Side-chain substitutions in an antibody Fv designed against a nucleotidyltransferase domain

The target is a nucleotidyltransferase domain-containing protein from Thermodesulfobacteriota.

Target sequence: MKNIEMLKKEIVKRLRPVDPKSVILFGSHAYGKPDGESDIDLYVVTKDDFIPQNYHEKRKIVRRISRSLMDLRLKVSLDLMVHTSPMNKKFYALRSSFAKEIQEKGIRLL

Starting Fv, with VH and VL each numbered sequentially: VH: QVQLVQSGPEVKKPGTSMKISCKASGFRNTFYYFQWVRQARGQRLEWIGWIAQDDDDTNYAQKFQERVTITRDMSTSTAYMELSSLRSEDTAVYYCAASRGFSFHLRYWGQGTLVTVSS VL: DIQMTQSPSSLSASVGDRVTITCRASQSVDLFLNWYQQKPGRAPKLLIYAARALKSGVPSRFSGSGSGTDFTLTISSLQPEDFATYYCQQIYDPADTFGQGTKLEIK

A model of the two together, with the target as the first chain:
Amino acid sequence: MKNIEMLKKEIVKRLRPVDPKSVILFGSHAYGKPDGESDIDLYVVTKDDFIPQNYHEKRKIVRRISRSLMDLRLKVSLDLMVHTSPMNKKFYALRSSFAKEIQEKGIRLL
Amino acid sequence: QVQLVQSGPEVKKPGTSMKISCKASGFRNTFYYFQWVRQARGQRLEWIGWIAQDDDDTNYAQKFQERVTITRDMSTSTAYMELSSLRSEDTAVYYCAASRGFSFHLRYWGQGTLVTVSS
Amino acid sequence: DIQMTQSPSSLSASVGDRVTITCRASQSVDLFLNWYQQKPGRAPKLLIYAARALKSGVPSRFSGSGSGTDFTLTISSLQPEDFATYYCQQIYDPADTFGQGTKLEIK
């Protein structure tokens, strides 16, 4: 992938059909100094309104999002974080430095 | 610079318990899942289990289900693994590893902790 | 648990050689397979995820292929630093089992 603006467009194109609640680019490619070893950090919140009850449900959610990005993931290194809506709400309620960084500095793509 | 730093080596008697820690440094990267993997001398990597950092959800390999407890401390970004009823075959290097969100590929690894179980 | 079987268990090769290592799952794991490199006394290092995706910073001589039950790691032209043990791991469904490893040695 040659530049970040083209990458953002390719991410949006693949995730729009999945109809996520939000897609946020974070980390060095959003507000840092990326290098050739830096992964693209992507945080996807789905519109699912449940907290997964077990590990198989959690894996199904990730597999759905990961499959939508699979051809792009074969070309660029993506580090994918996926939450359902209530998981995202719980995560932001923690007020961790990581959650604050995403909320304050992340680039919303969808 | 994300790093996972594990507690030091331990020598234990059979029938006792051990508890090792794994501290993530690098404030900007909160790991979503801490995972534990062990490796006996000359043997394959063996997955033990994981804990989600943002809730108390755990999953353990069936082999360890009755003896392992994985916990975490959100305020210090530290995960713990306790293994009880130790046997000589539990002698191994124990690794913590981490992934973000549901991605599960083990991007970050600790240095390993040697636990030796002998009479 | 999903069983992961690697082949061969060990192999000798020379610098410049092309090497292939295979991994077979007891049931389909789709593309949810990772490859790791481990040198003696060191923690494993992620090379490939999603069966085929090269982690950032890993040399392009490494490649992965396959889906479902049969997967291959290829090193197109061996370098001295590539002599190590290689492991596959499935992450389709817990437990996240590893293959038994393939030791790649200098000839």

Nothing here was measured: all structures and effects on binding are computational predictions.

1. VH F31->Y + VH R100->K increases predicted affinity. In CDR-H1, F31 has no stable partner, whereas Y31 rests against target M81 and F98. In CDR-H3, K100 keeps the arginine's salt bridge to target D79 and pairs with target D39 in place of D41. Added packing, a better fit to this acidic patch, or both may be responsible. The two substitutions enter the working design.

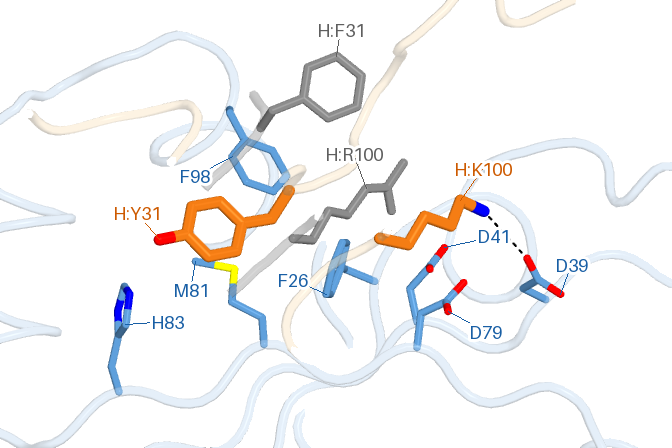
VH R100->K and VH F31->Y near target D39, D41, D79, M81 and F98, with old side chains gray, new ones orange and target residues blue. Dashes in these pictures mark polar contacts in a single prediction; the description keeps to bonds found in a majority of the models.

2. With VH F102->I + VL D93->Y, predicted affinity decreases sharply. F102 in CDR-H3 lies against target K58, V62, M81 and V82 and forms a main-chain hydrogen bond with target L80; isoleucine retains only the V62 contact. In CDR-L3, Y93 still meets target H56 but loses the aspartate's hydrogen bond to it and the salt bridge to target R63. Either set of losses could be costly.

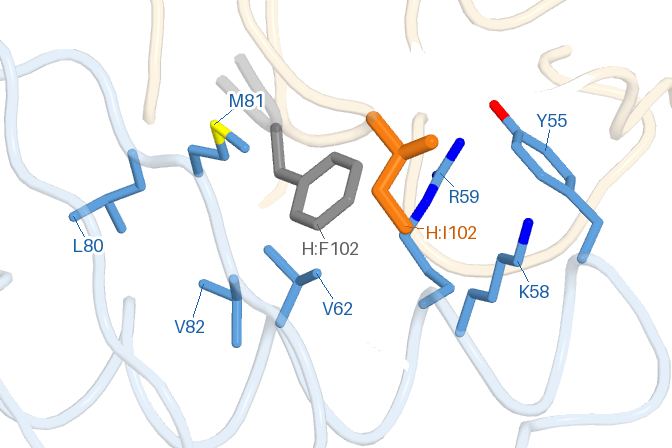
VH F102->I among target K58, V62, L80, M81 and V82.

3. VH F104->I + VL Y92->E produces a large decrease in predicted affinity. In the working design, F104 (CDR-H3) contacts target Y55 and R59, while Y92 (CDR-L3) lies along target R63 and hydrogen-bonds to it through the backbone. The candidate cannot be placed reliably, so a need for flat rings beside these arginines is only an inference.

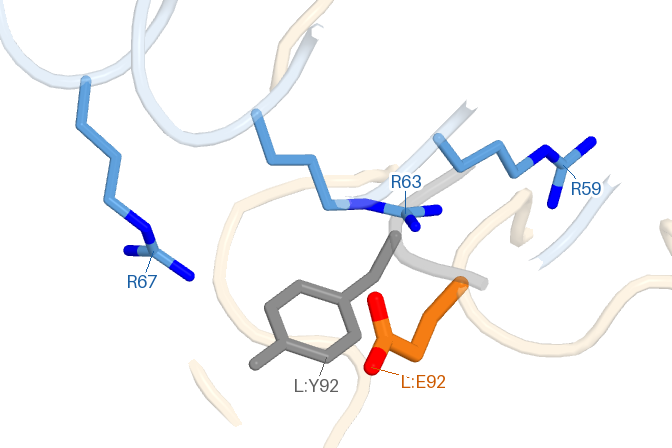
VL Y92->E beside target R59, R63 and R67.

4. For VL R52->W + VL D96->L, predicted affinity decreases greatly. R52 in CDR-L2 only grazes target L74, but D96 in CDR-L3 forms a salt bridge with target R59 that leucine cannot make. No dependable complex emerges. The missing charge is a plausible cause, although the bulky tryptophan may contribute.

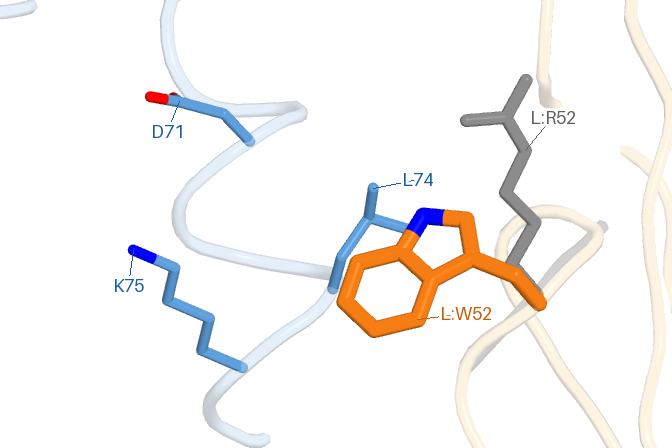
VL R52->W, laid onto the earlier design's pose, near target D71, L74 and K75.

5. VH Y31->I + VL F32->L decreases predicted affinity steeply. This removes the ring that meets target M81 and F98, along with the CDR-L1 ring that spans R63, S66 and M70 on a target helix. The new binding mode is uncertain, but smaller aliphatic side chains may cover these surfaces poorly.

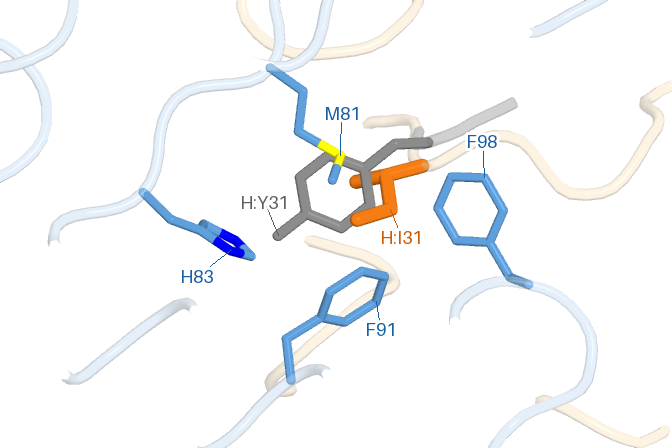
VH Y31->I with target M81, H83, F91 and F98.

6. After VH D57->E + VL D96->F, predicted affinity shows a large decrease. E57 in CDR-H2 preserves the salt bridge to target K58. VL F96 gives up the bridge to target R59 and merely brushes target Y55, while VH F104 loses its packing against R59. VL D93 now pairs with that arginine, apparently without compensating. Position 96 therefore seems the likelier source of harm.

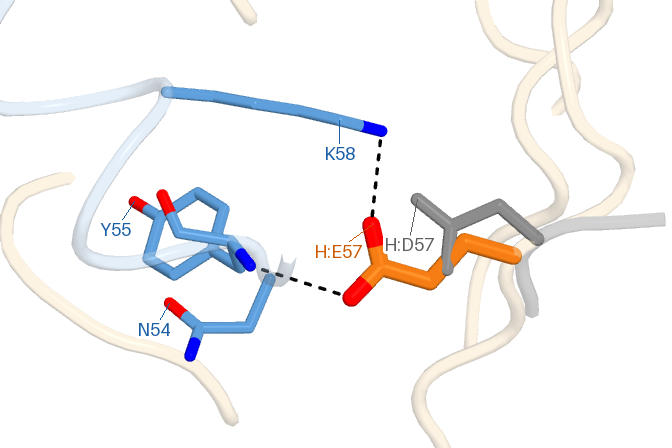
VH D57->E near target N54, Y55 and K58, with the old binder laid onto the new pose.

7. VH Y33->E + VL A50->Y decreases predicted affinity. CDR-H1 loses a marginal contact with target K58, while Y50 in CDR-L2 settles against target M70 and R73, where alanine made little contact. However, VH F102 loses its main-chain bond to target L80 and its packing with M81 and V82, which may outweigh the added surface.

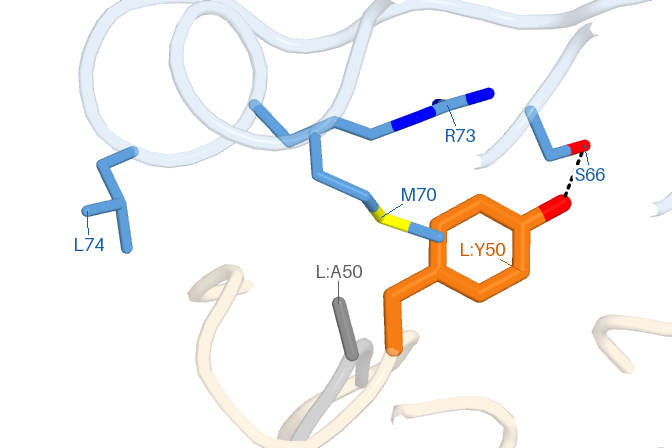
VL A50->Y facing target S66, M70, R73 and L74.

8. With VH N29->D + VL F32->V, the decrease in predicted affinity is large. N29 in CDR-H1 hydrogen-bonds to target E101; aspartate loses that bond and brings a like charge near the glutamate. VL V32 only skims target R63, leaving most of the phenylalanine's patch uncovered. Repulsion and lost packing could both matter.

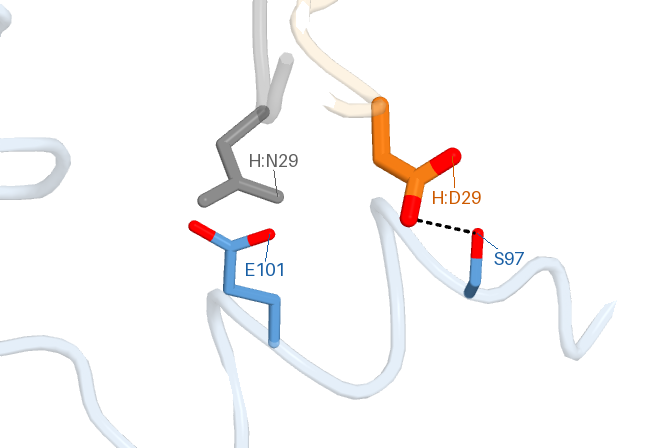
VH N29->D near target S97 and E101, with the old binder laid onto the new pose.

9. VH Y33->R + VL I91->T strongly decreases predicted affinity. VH Y33 sits at the edge of target K58, where an arginine might be repelled. I91 in CDR-L3 bonds to target R59 through its backbone, which threonine could in principle also do. Without a trustworthy model of the complex, the cause remains unresolved.

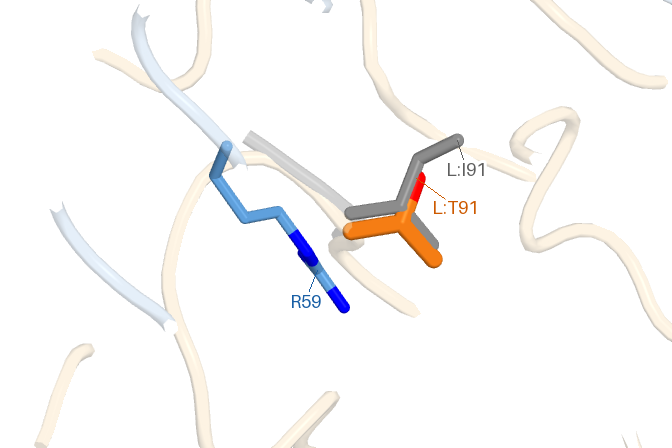
VL I91->T next to target R59.

10. For VH Y33->H + VL D96->S, predicted affinity decreases sharply, and the Fv finds no well-defined position on the target. The tyrosine's contact with target K58 is slight, whereas serine removes the charge that pairs with target R59. The result fits a need for that salt bridge, without excluding an effect of the histidine.

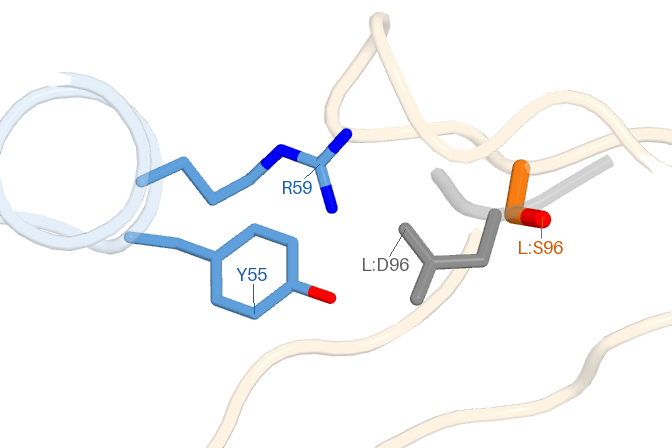
VL D96->S with target Y55 and R59.

11. VH N29->V + VL P94->T leads to a decrease in predicted affinity. Valine cannot hydrogen-bond to target E101 through its side chain and sits loosely by target S96, S97 and F98. In CDR-L3, P94 fits against target Y55, H56 and R59, but threonine keeps only Y55. Salt bridges from VH K100 to target D39 and from VL D93 to target R63 also disappear, suggesting a wider loosening.

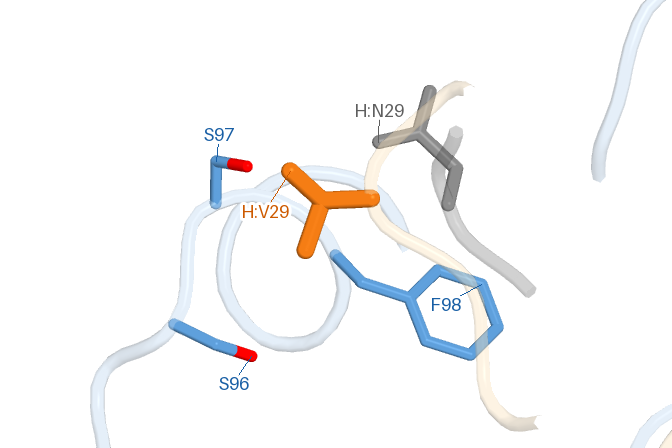
VH N29->V near target S96, S97 and F98, with the old binder laid onto the new pose.

12. With VH S103->N + VH F104->Y, predicted affinity increases. In CDR-H3, S103 scarcely reaches the target, while the longer asparagine hydrogen-bonds to target R73 and the backbone of target L78. VH Y104 lies against target R59 and V62 instead of Y55 and R59. Target D79 gains a bond to the backbone of VH G101 but loses its bridge to VH R107. The loop appears better anchored, though neither substitution can be credited alone. Both join the working design.

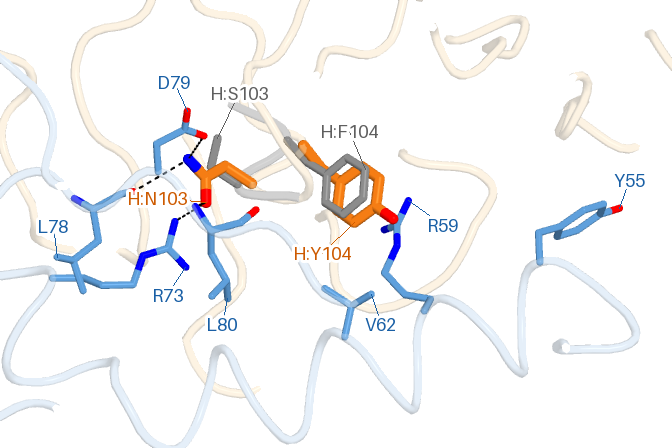
VH S103->N and VH F104->Y among target R59, V62, R73, L78 and D79.

13. VH D57->R + VL Y49->M decreases predicted affinity. VH D57 by now only brushes target K58, and arginine adds a hydrogen bond to the backbone of target P52 and contacts with target Y55. Methionine forfeits the framework tyrosine's light contact with target R73, V76 and S77. The VH G101 bond to target D79 is lost as the VH R107 bridge returns. These mixed changes do not clearly explain the result.

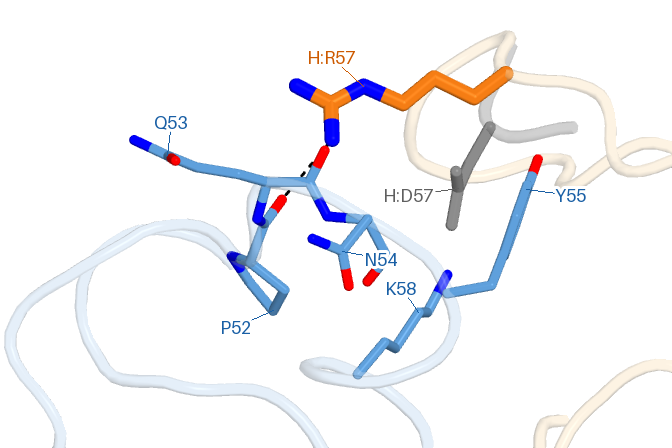
VH D57->R beside target P52, Y55 and K58.

14. For VH Y31->R + VL R52->L, predicted affinity decreases. Both positions keep their partners: target M81 and F98 for VH R31, and target L74 for VL L52. The cost may be indirect, since hydrogen bonds vanish between VH Y33 and target K58, VH G101 and target D79, and VH N103 and target R73.

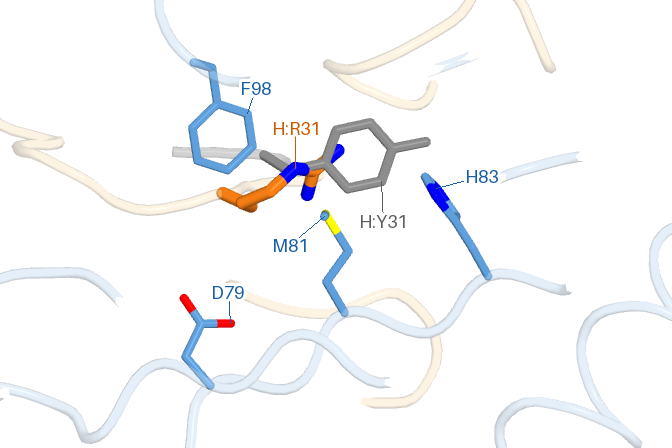
VH Y31->R with target D79, M81, H83 and F98.

15. VH Y104->F + VL Y49->I brings a decrease in predicted affinity. The restored phenylalanine keeps target R59 but loses V62, isoleucine makes no lasting contact, and the VH G101 bond to target D79 breaks again. Tyrosine may be preferable at either position, but the pair does not separate their effects.

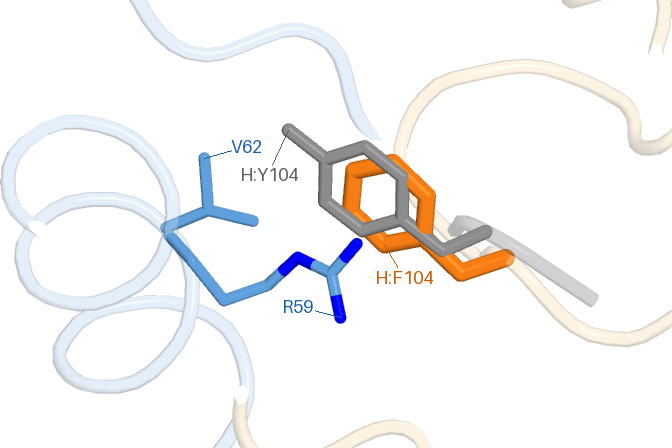
VH Y104->F against target R59 and V62.

16. With VH F102->L + VL D96->S, predicted affinity decreases greatly. In the working design, VH F102 nestles among target K58, V62, M81, V82 and H83, and VL D96 pairs with target R59. The candidate yields no reliable arrangement, plausibly because both anchors are weakened together.

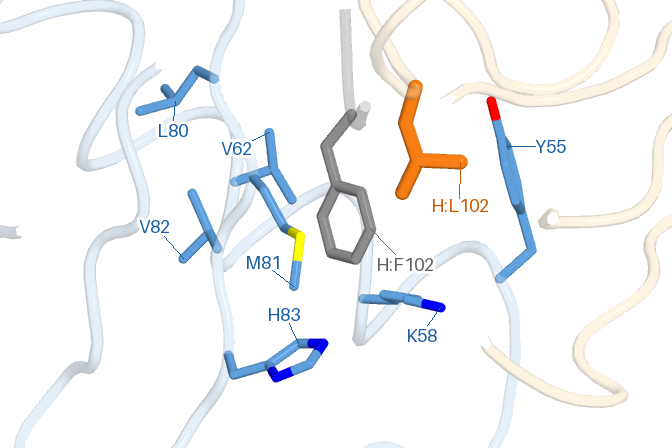
VH F102->L among target K58, V62, M81, V82 and H83.

17. VH Y104->F + VL D96->F decreases predicted affinity steeply. The salt bridge to target R59 is gone, both new rings make only glancing contact with target Y55, and the Fv shifts. VH F102 picks up target Y55 and R59, but VH N29 and VH G101 lose their bonds to target E101 and D79. This suggests that the replaced residues help to orient the whole binder.

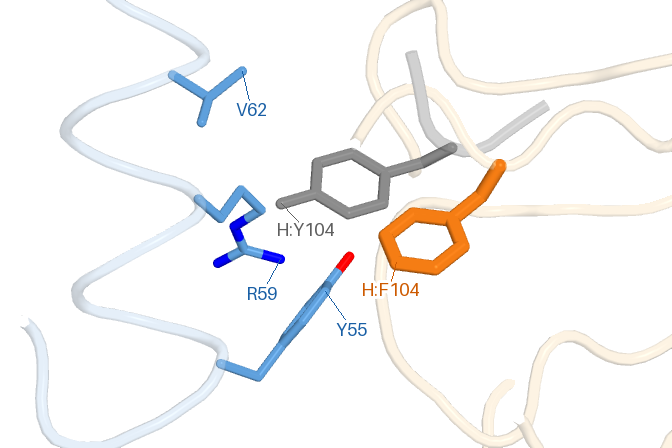
VH Y104->F near target Y55, R59 and V62.

The best design is candidate 12, carrying VH F31->Y + VH R100->K + VH S103->N + VH F104->Y. Its predicted affinity shows a large increase over the starting Fv, and its interface is modelled with confidence.

Final sequence: VH: QVQLVQSGPEVKKPGTSMKISCKASGFRNTYYYFQWVRQARGQRLEWIGWIAQDDDDTNYAQKFQERVTITRDMSTSTAYMELSSLRSEDTAVYYCAASKGFNYHLRYWGQGTLVTVSS VL: DIQMTQSPSSLSASVGDRVTITCRASQSVDLFLNWYQQKPGRAPKLLIYAARALKSGVPSRFSGSGSGTDFTLTISSLQPEDFATYYCQQIYDPADTFGQGTKLEIK

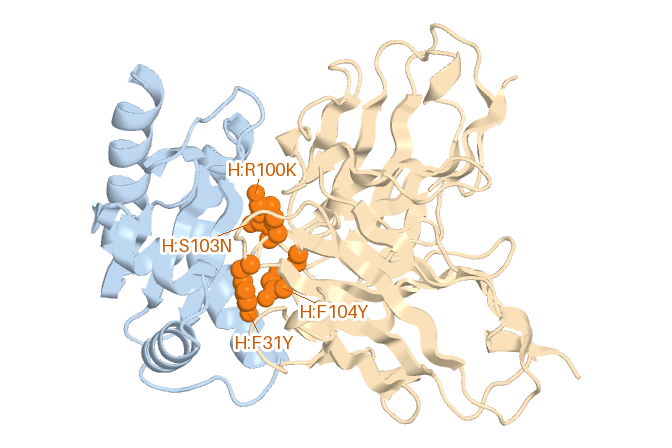
The final complex, with the target pale blue, the binder pale orange and side chains that differ from the start as orange spheres.

The predictions favor a binder whose CDR-H3 follows the target strand from L78 to H83 while also touching the neighboring helix. This means positive residues at VH 100 and 107 for the acidic patch around target D39 and D79, phenylalanine at VH 102 between strand and helix, and asparagine with tyrosine at VH 103 and 104. In CDR-H1, they favor a hydrogen-bond donor at VH 29 for target E101 and tyrosine at VH 31 for target M81 and F98.

Along the target's arginine-rich helix, they favor acidic and aromatic partners: VL D96 for R59, VL D93 for H56 and R63, and VL F32 and Y92 around R63. Every candidate that replaces VL D96, VL F32 or VH F102 shows a large decrease in predicted affinity, although each also carries another substitution. The changes to avoid appear to be neutralizing VL D96, trading interface rings for aliphatic side chains, and adding peripheral contacts at the expense of the hydrogen bonds between CDR-H3 and the target strand.